The binder covers a patch of subtilisin-chymotrypsin inhibitor-2A from Aegilops tauschii that takes in one face of a helix, the neighbouring strands and nearby loops. It is a nanobody of 126 residues.

Target sequence: MSTGKTSWPELVGTQTNPGLVIINHDRPDLQIVLLQVGTTVSPPGYHAERVAVFFDEQTGLIAAVPAVG

Starting nanobody: DVQLVESGGGLVQAGGSLRVSCAASGRTEYLLTMGWFRQAPGKEREFVAAIDLLGDRTYYADSVKGRFTISRDSAKNTVYLQMNSLKPEDTAVYYCAASHIMRPGGRLRDDEVDYWGQGTQVTVSS

Structures and outcomes here are all computed rather than measured, with each substitution's effect inferred from a predicted complex. Numbering runs sequentially along each chain and follows no antibody scheme.

At the start, the nanobody's CDR1 meets the target's strands and its E57, CDR2 leans on the helix, and CDR3 runs beside the target strand from Q31 to L34. Every substitution is in the binder. Each trial is compared with the parent, the best design so far, and is carried forward only if it improves on it.

Q: Would the L32M+I101L+M102L variant outcompete the parent for the target?

A: No, it is predicted to lose. In the parent, L32 in CDR1 rests on target I32 and L34, while in CDR3 I101 lies against target Q31 and V33, and M102 makes a backbone hydrogen bond with target I32. The variant has no reliable pose, so the cause cannot be traced.

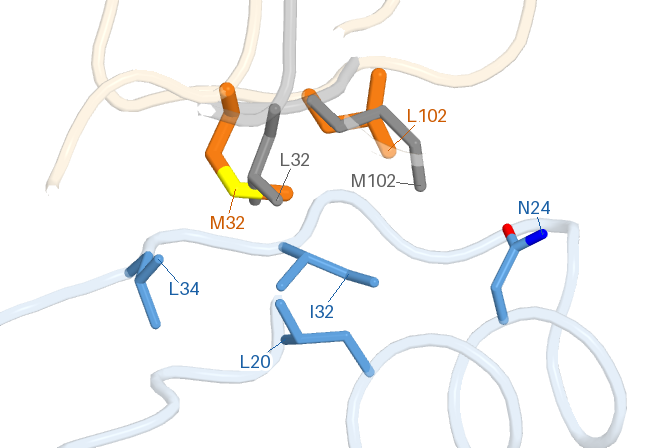
M102L and L32M near target L20, N24, I32 and L34, with old side chains gray, new ones orange and target residues blue. In every panel, a dashed line is a polar contact in that particular model; the text follows the consensus of the predictions, so the two can differ.

Q: What's the verdict on R27N+R103K?

A: Neutral, with predicted binding about unchanged. In CDR1, N27 gives up arginine's salt bridge and only grazes target E57. In CDR3, K103 sits more closely against target Q31. Either both changes matter little or they cancel, and the parent stays.

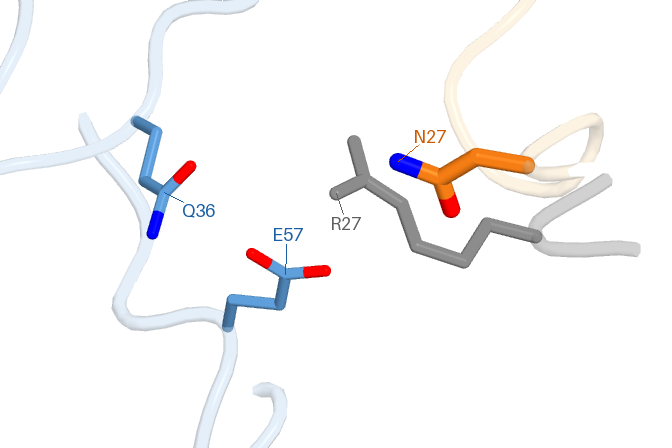
R27N beside target Q36 and E57.

Q: Is R27F+L32V+E112N harmful or helpful to the complex?

A: Harmful, the model predicts, and no dependable pose emerges. Phenylalanine cannot form a salt bridge with target E57, and valine has less reach than leucine toward target I32 and L34. The binder's E112, in CDR3, only brushes target Q31. The blame cannot be divided among them.

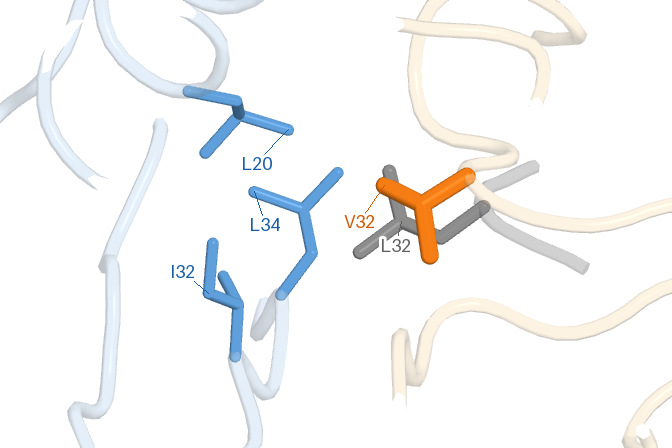
L32V with target L20, I32 and L34.

Q: What verdict would you give L32T+I101A?

A: Strongly unfavourable; predicted binding falls sharply. The model cannot place this variant with confidence. Both substitutions shrink hydrophobic side chains, which plausibly leaves target I32, V33 and L34 poorly covered.

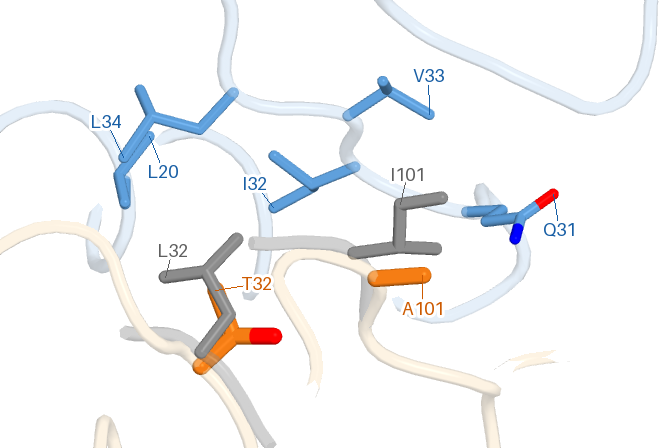
I101A and L32T near target L20 and the strand from Q31 to L34.

Q: Give me a call on G105D: keep, cut, or indifferent?

A: Keep; predicted binding improves, and this becomes the parent. Neither glycine nor aspartate makes a lasting target contact at this CDR3 position, so contacts do not explain the gain. Replacing a flexible glycine may steady the loop.

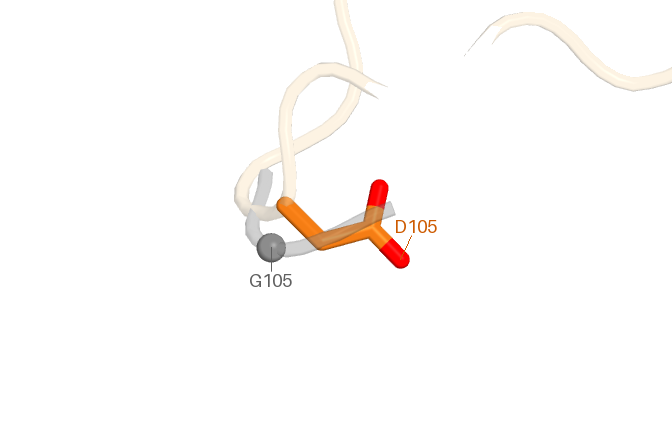
G105D, with no target residue close enough to be drawn.

Q: Would Y30F+G55I outcompete the parent?

A: Yes, it is predicted to, and it becomes the parent. The binder's Y30 in CDR1 lies against target L34 and F55. Without the hydroxyl, the ring meets target L35, Q36, F55 and E57. In CDR2, I55 lightly touches target N24, where glycine had no stable contact. Either change could supply the gain.

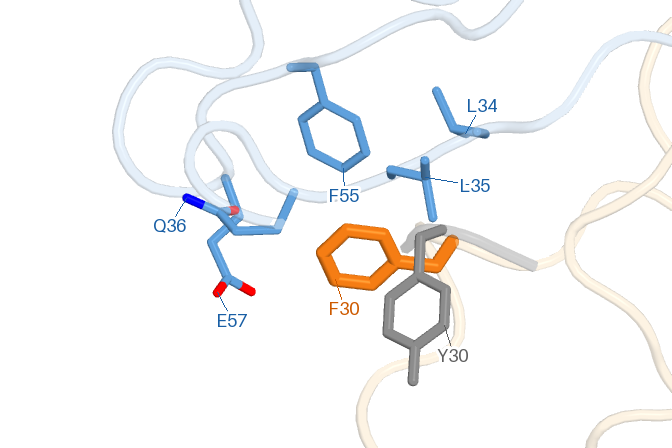
Y30F with target L34, L35, Q36, F55 and E57.

Q: What's the verdict on L32E?

A: Very unfavourable, with much weaker predicted binding and no trustworthy pose. The binder's leucine sits against target I32 and L34, and a carboxylate there would probably shed water without finding a polar partner.

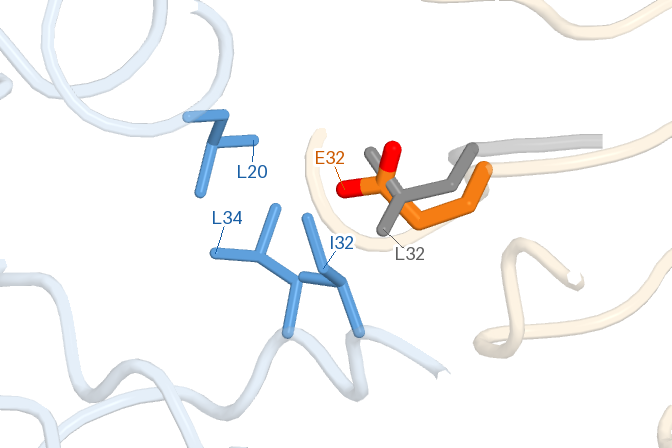
L32E facing target L20, I32 and L34.

Q: Is L32F harmful or helpful?

A: Very harmful in the prediction, and the pose is again uncertain. Phenylalanine is hydrophobic, so that property alone is not enough. Its broad, rigid ring may not fit the space leucine fills beside target I32 and L34.

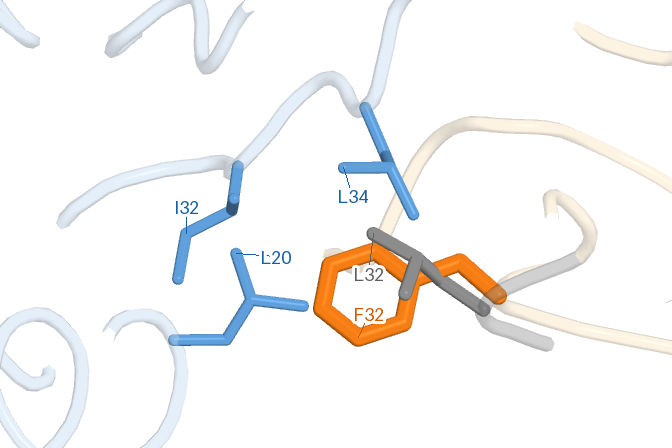
L32F facing target L20, I32 and L34.

Q: What verdict would you give L32M+I55L?

A: Favourable; predicted binding goes up, giving a new parent. Flexible M32 keeps target I32 and L34 and also reaches L20 on the helix. The binder's L55 skims target V21 as well as N24, while its M102 loses side-chain contact with target I32. Wider helix coverage may help, but neither substitution is isolated.

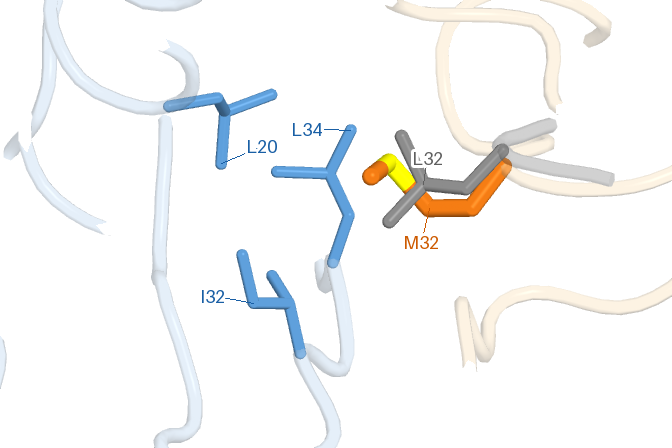
L32M with target L20, I32 and L34.

Q: Keep, cut, or indifferent on L55I+H100Y+M102L?

A: Cut; predicted binding is far worse. In CDR3, Y100 retains the backbone hydrogen bond to target L34 and lays its ring against that residue. L102 keeps the backbone bond to target I32 and trades methionine's contact with target N24 for packing against I32. The binder's I55 no longer reaches target V21. These modest shifts hardly explain so large a loss.

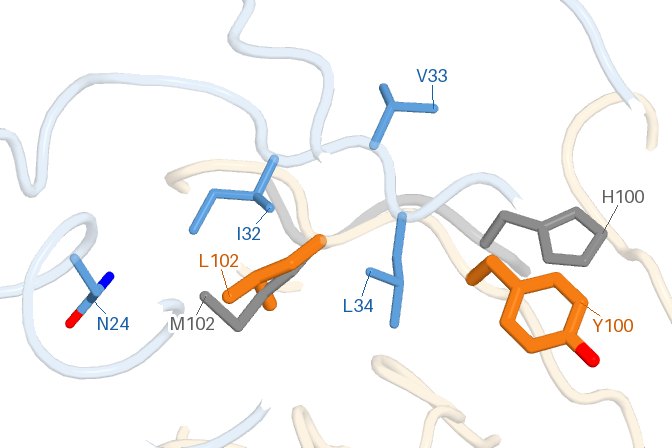
M102L and H100Y with target N24, I32, V33 and L34.

Q: Would L54T outcompete the parent?

A: No, it is predicted to lose by a wide margin. L54 in CDR2 nestles against target L20 and V21, which the shorter, more polar threonine hardly reaches. This suggests that the helix face needs a well-fitted hydrophobic partner.

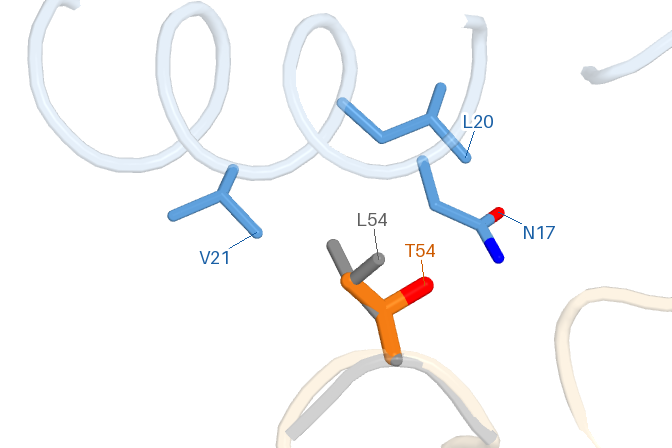
L54T beside target N17, L20 and V21.

Q: What's the verdict on H100Y+M102L?

A: Very unfavourable, with much weaker predicted binding. Both backbone bonds persist, Y100 adds contact with target L34, and L102 lets go of target N24. The binder keeps L55 this time, so the earlier loss did not require L55I. The contacts offer no clear cause.

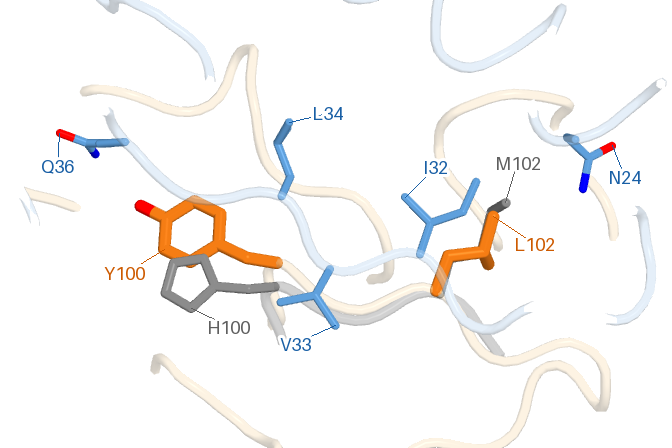
M102L and H100Y with target N24, I32, V33, L34 and Q36.

Q: Is M32L+H100Y+M102L harmful or helpful?

A: Helpful, by the prediction, and it becomes the parent. L32 lies against target L20 and L34, and Y100 rests on target L34. The binder's E29 in CDR1 leaves the like-charged target E57 and forms a hydrogen bond, involving backbone, with target N17, while F30 gains target T16. Only M32L separates this from the previous trial, so the CDR3 pair appears to depend on leucine at binder position 32.

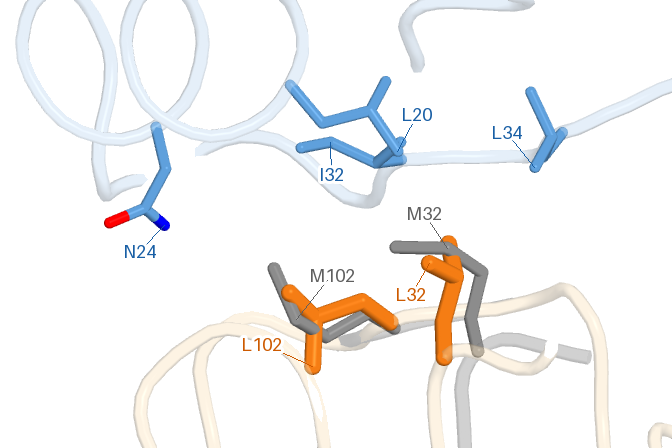
M32L and M102L with target L20, N24, I32 and L34.

Q: What verdict would you give R27K+F30L+Y100F?

A: Unfavourable; predicted binding goes down. K27 preserves the salt bridge to target E57 but not the packing. The binder's L30 picks up target L35 but loses T16 and G60, and F100 keeps only the backbone bond to target L34. The binder's E29 drifts from target N17 back toward E57. Several small losses may add up.

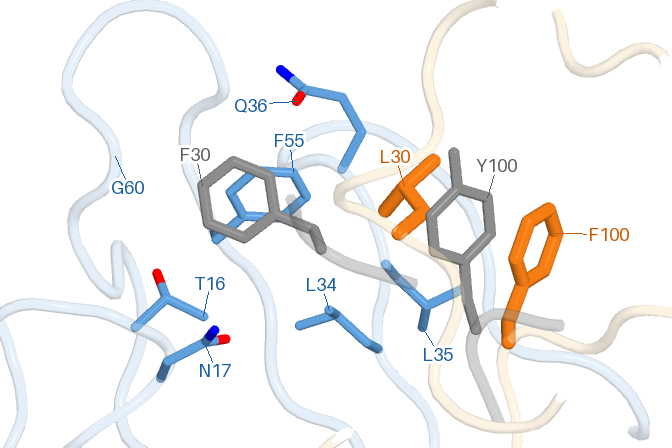
F30L and Y100F with target T16, N17, L34, F55 and G60.

Q: What's your call on L54F: keep, cut, or indifferent?

A: Cut; predicted binding worsens greatly. The ring still meets target L20 and V21, but exchanges N17 for N24 further along the helix. With threonine also faring badly, the site seems to favour leucine's size and shape.

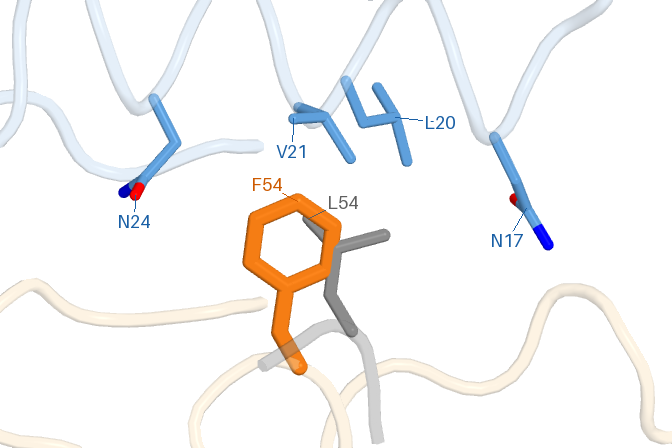
L54F against target N17, L20, V21 and N24.

Q: Would E29D+L54F outcompete the parent?

A: No, the prediction puts it far behind. The binder's D29 has no lasting contact where glutamate bonded to target N17. F54 again loses target N17, and the binder's L32 slips off target L20. L54F alone carries a large penalty, so aspartate's own effect is unclear.

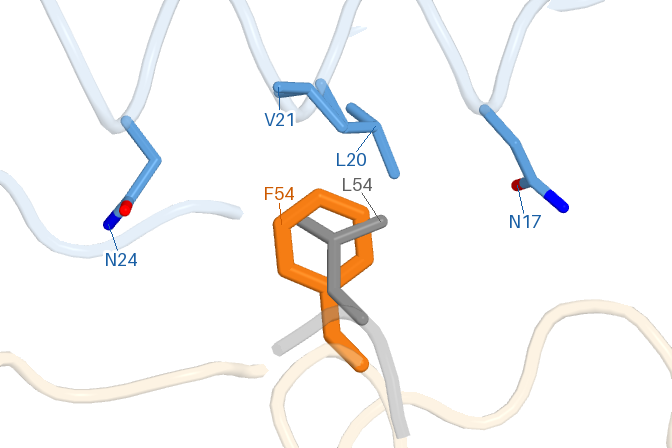
L54F near target N17, L20, V21 and N24.

Q: What's the verdict on F30L+Y100R+E112G?

A: Unfavourable, with weaker predicted binding. The binder's L30 holds only target F55, R100 keeps the backbone bond to target L34 without packing there, and G112 drops a faint contact with target Q31. A new hydrogen bond from binder R57 to target N24 does not appear to compensate. Losing both aromatic rings is a plausible cause.

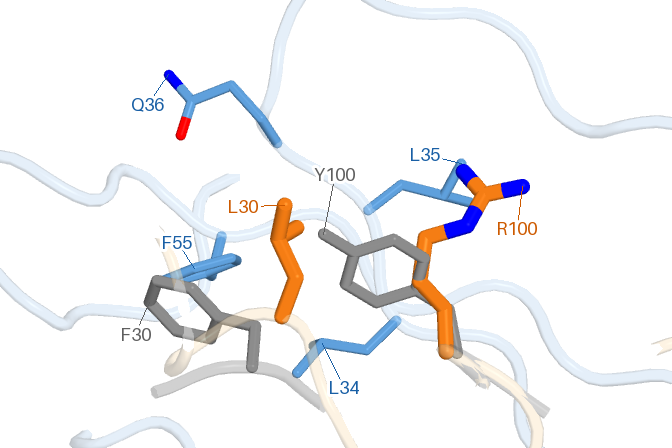
F30L and Y100R near target L34, L35, Q36 and F55, with the old binder laid onto the new pose.

Q: Is E29M+Y100K harmful or helpful?

A: Very harmful, as modelled. M29 turns to target F55, and the bond to target N17 is lost. K100 retains only its backbone bond to target L34, and the binder's F30 slides off target T16 and L34. Both substitutions may loosen the coverage of this region.

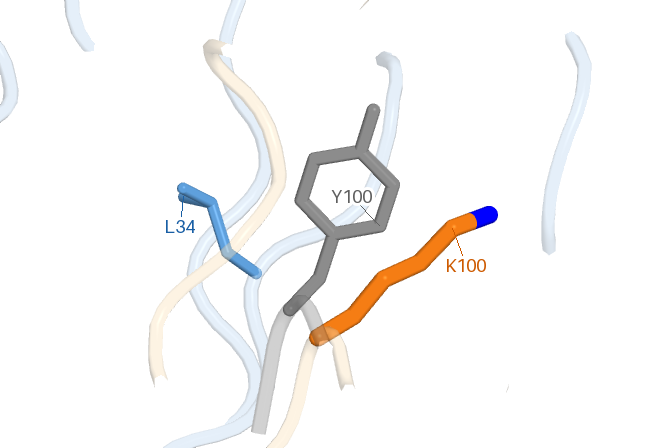
Y100K beside target L34.

Q: What verdict would you give L55G+Y100W+I101V?

A: Strongly unfavourable; predicted binding drops steeply. W100 reaches target F55 as well as L34, and V101 still meets target Q31 and V33. G55, however, loses its light touch on target N24, the binder's E29 and L54 leave target N17, and its L32 leaves target L20. The binder may be pulling away from the helix, though no single substitution can be blamed.

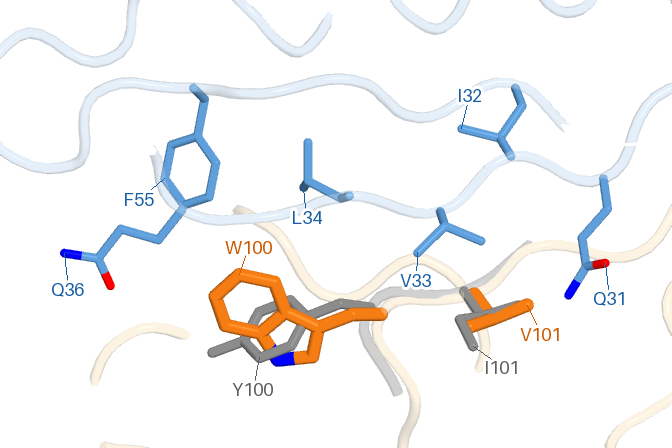
Y100W and I101V with target Q31, I32, V33, L34, Q36 and F55.

The best design overall comes from the M32L+H100Y+M102L trial. It differs from the start by Y30F+G55L+H100Y+M102L+G105D, has a confidently modelled interface, and is predicted to bind far better than the starting nanobody.

Final nanobody: DVQLVESGGGLVQAGGSLRVSCAASGRTEFLLTMGWFRQAPGKEREFVAAIDLLLDRTYYADSVKGRFTISRDSAKNTVYLQMNSLKPEDTAVYYCAASYILRPDGRLRDDEVDYWGQGTQVTVSS

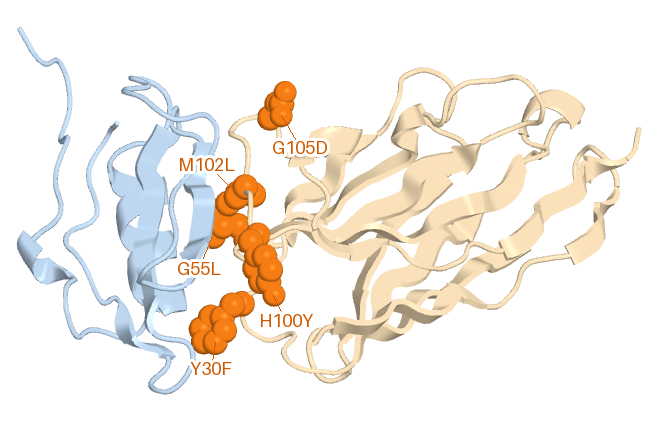
The whole final complex, with the target pale blue, the binder pale orange and side chains that differ from the start as orange spheres.

The predictions favour a binder that pairs with the target's strand while holding its helix with closely fitted hydrophobic side chains. Binder positions 100 and 102 make backbone hydrogen bonds to target L34 and I32, with I101 covering target Q31 and V33 and P104 lying over the adjoining loop. Those bonds persist in many poorer variants, so side-chain fit seems to decide between designs.

On the helix, the predictions favour leucine at binder position 54, against target N17, L20 and V21, and leucine at binder position 32, bridging target L20 and L34. Methionine serves at 32 alongside H100 and M102, but Y100 with L102 calls for leucine. The best design also has aromatic rings at binder positions 30 and 100 around target L34, E29 bonded to target N17, and R27 paired with target E57, although that salt bridge may be dispensable. Its L55 sits at the edge of the interface, and D105 is favoured without a steady contact.

The predictions argue against a charge or a bulky ring at binder position 32, and against threonine or phenylalanine at 54. Less certainly, since these changes come only in combinations, they disfavour leucine at 30, a positive charge at 100 and smaller side chains at 101.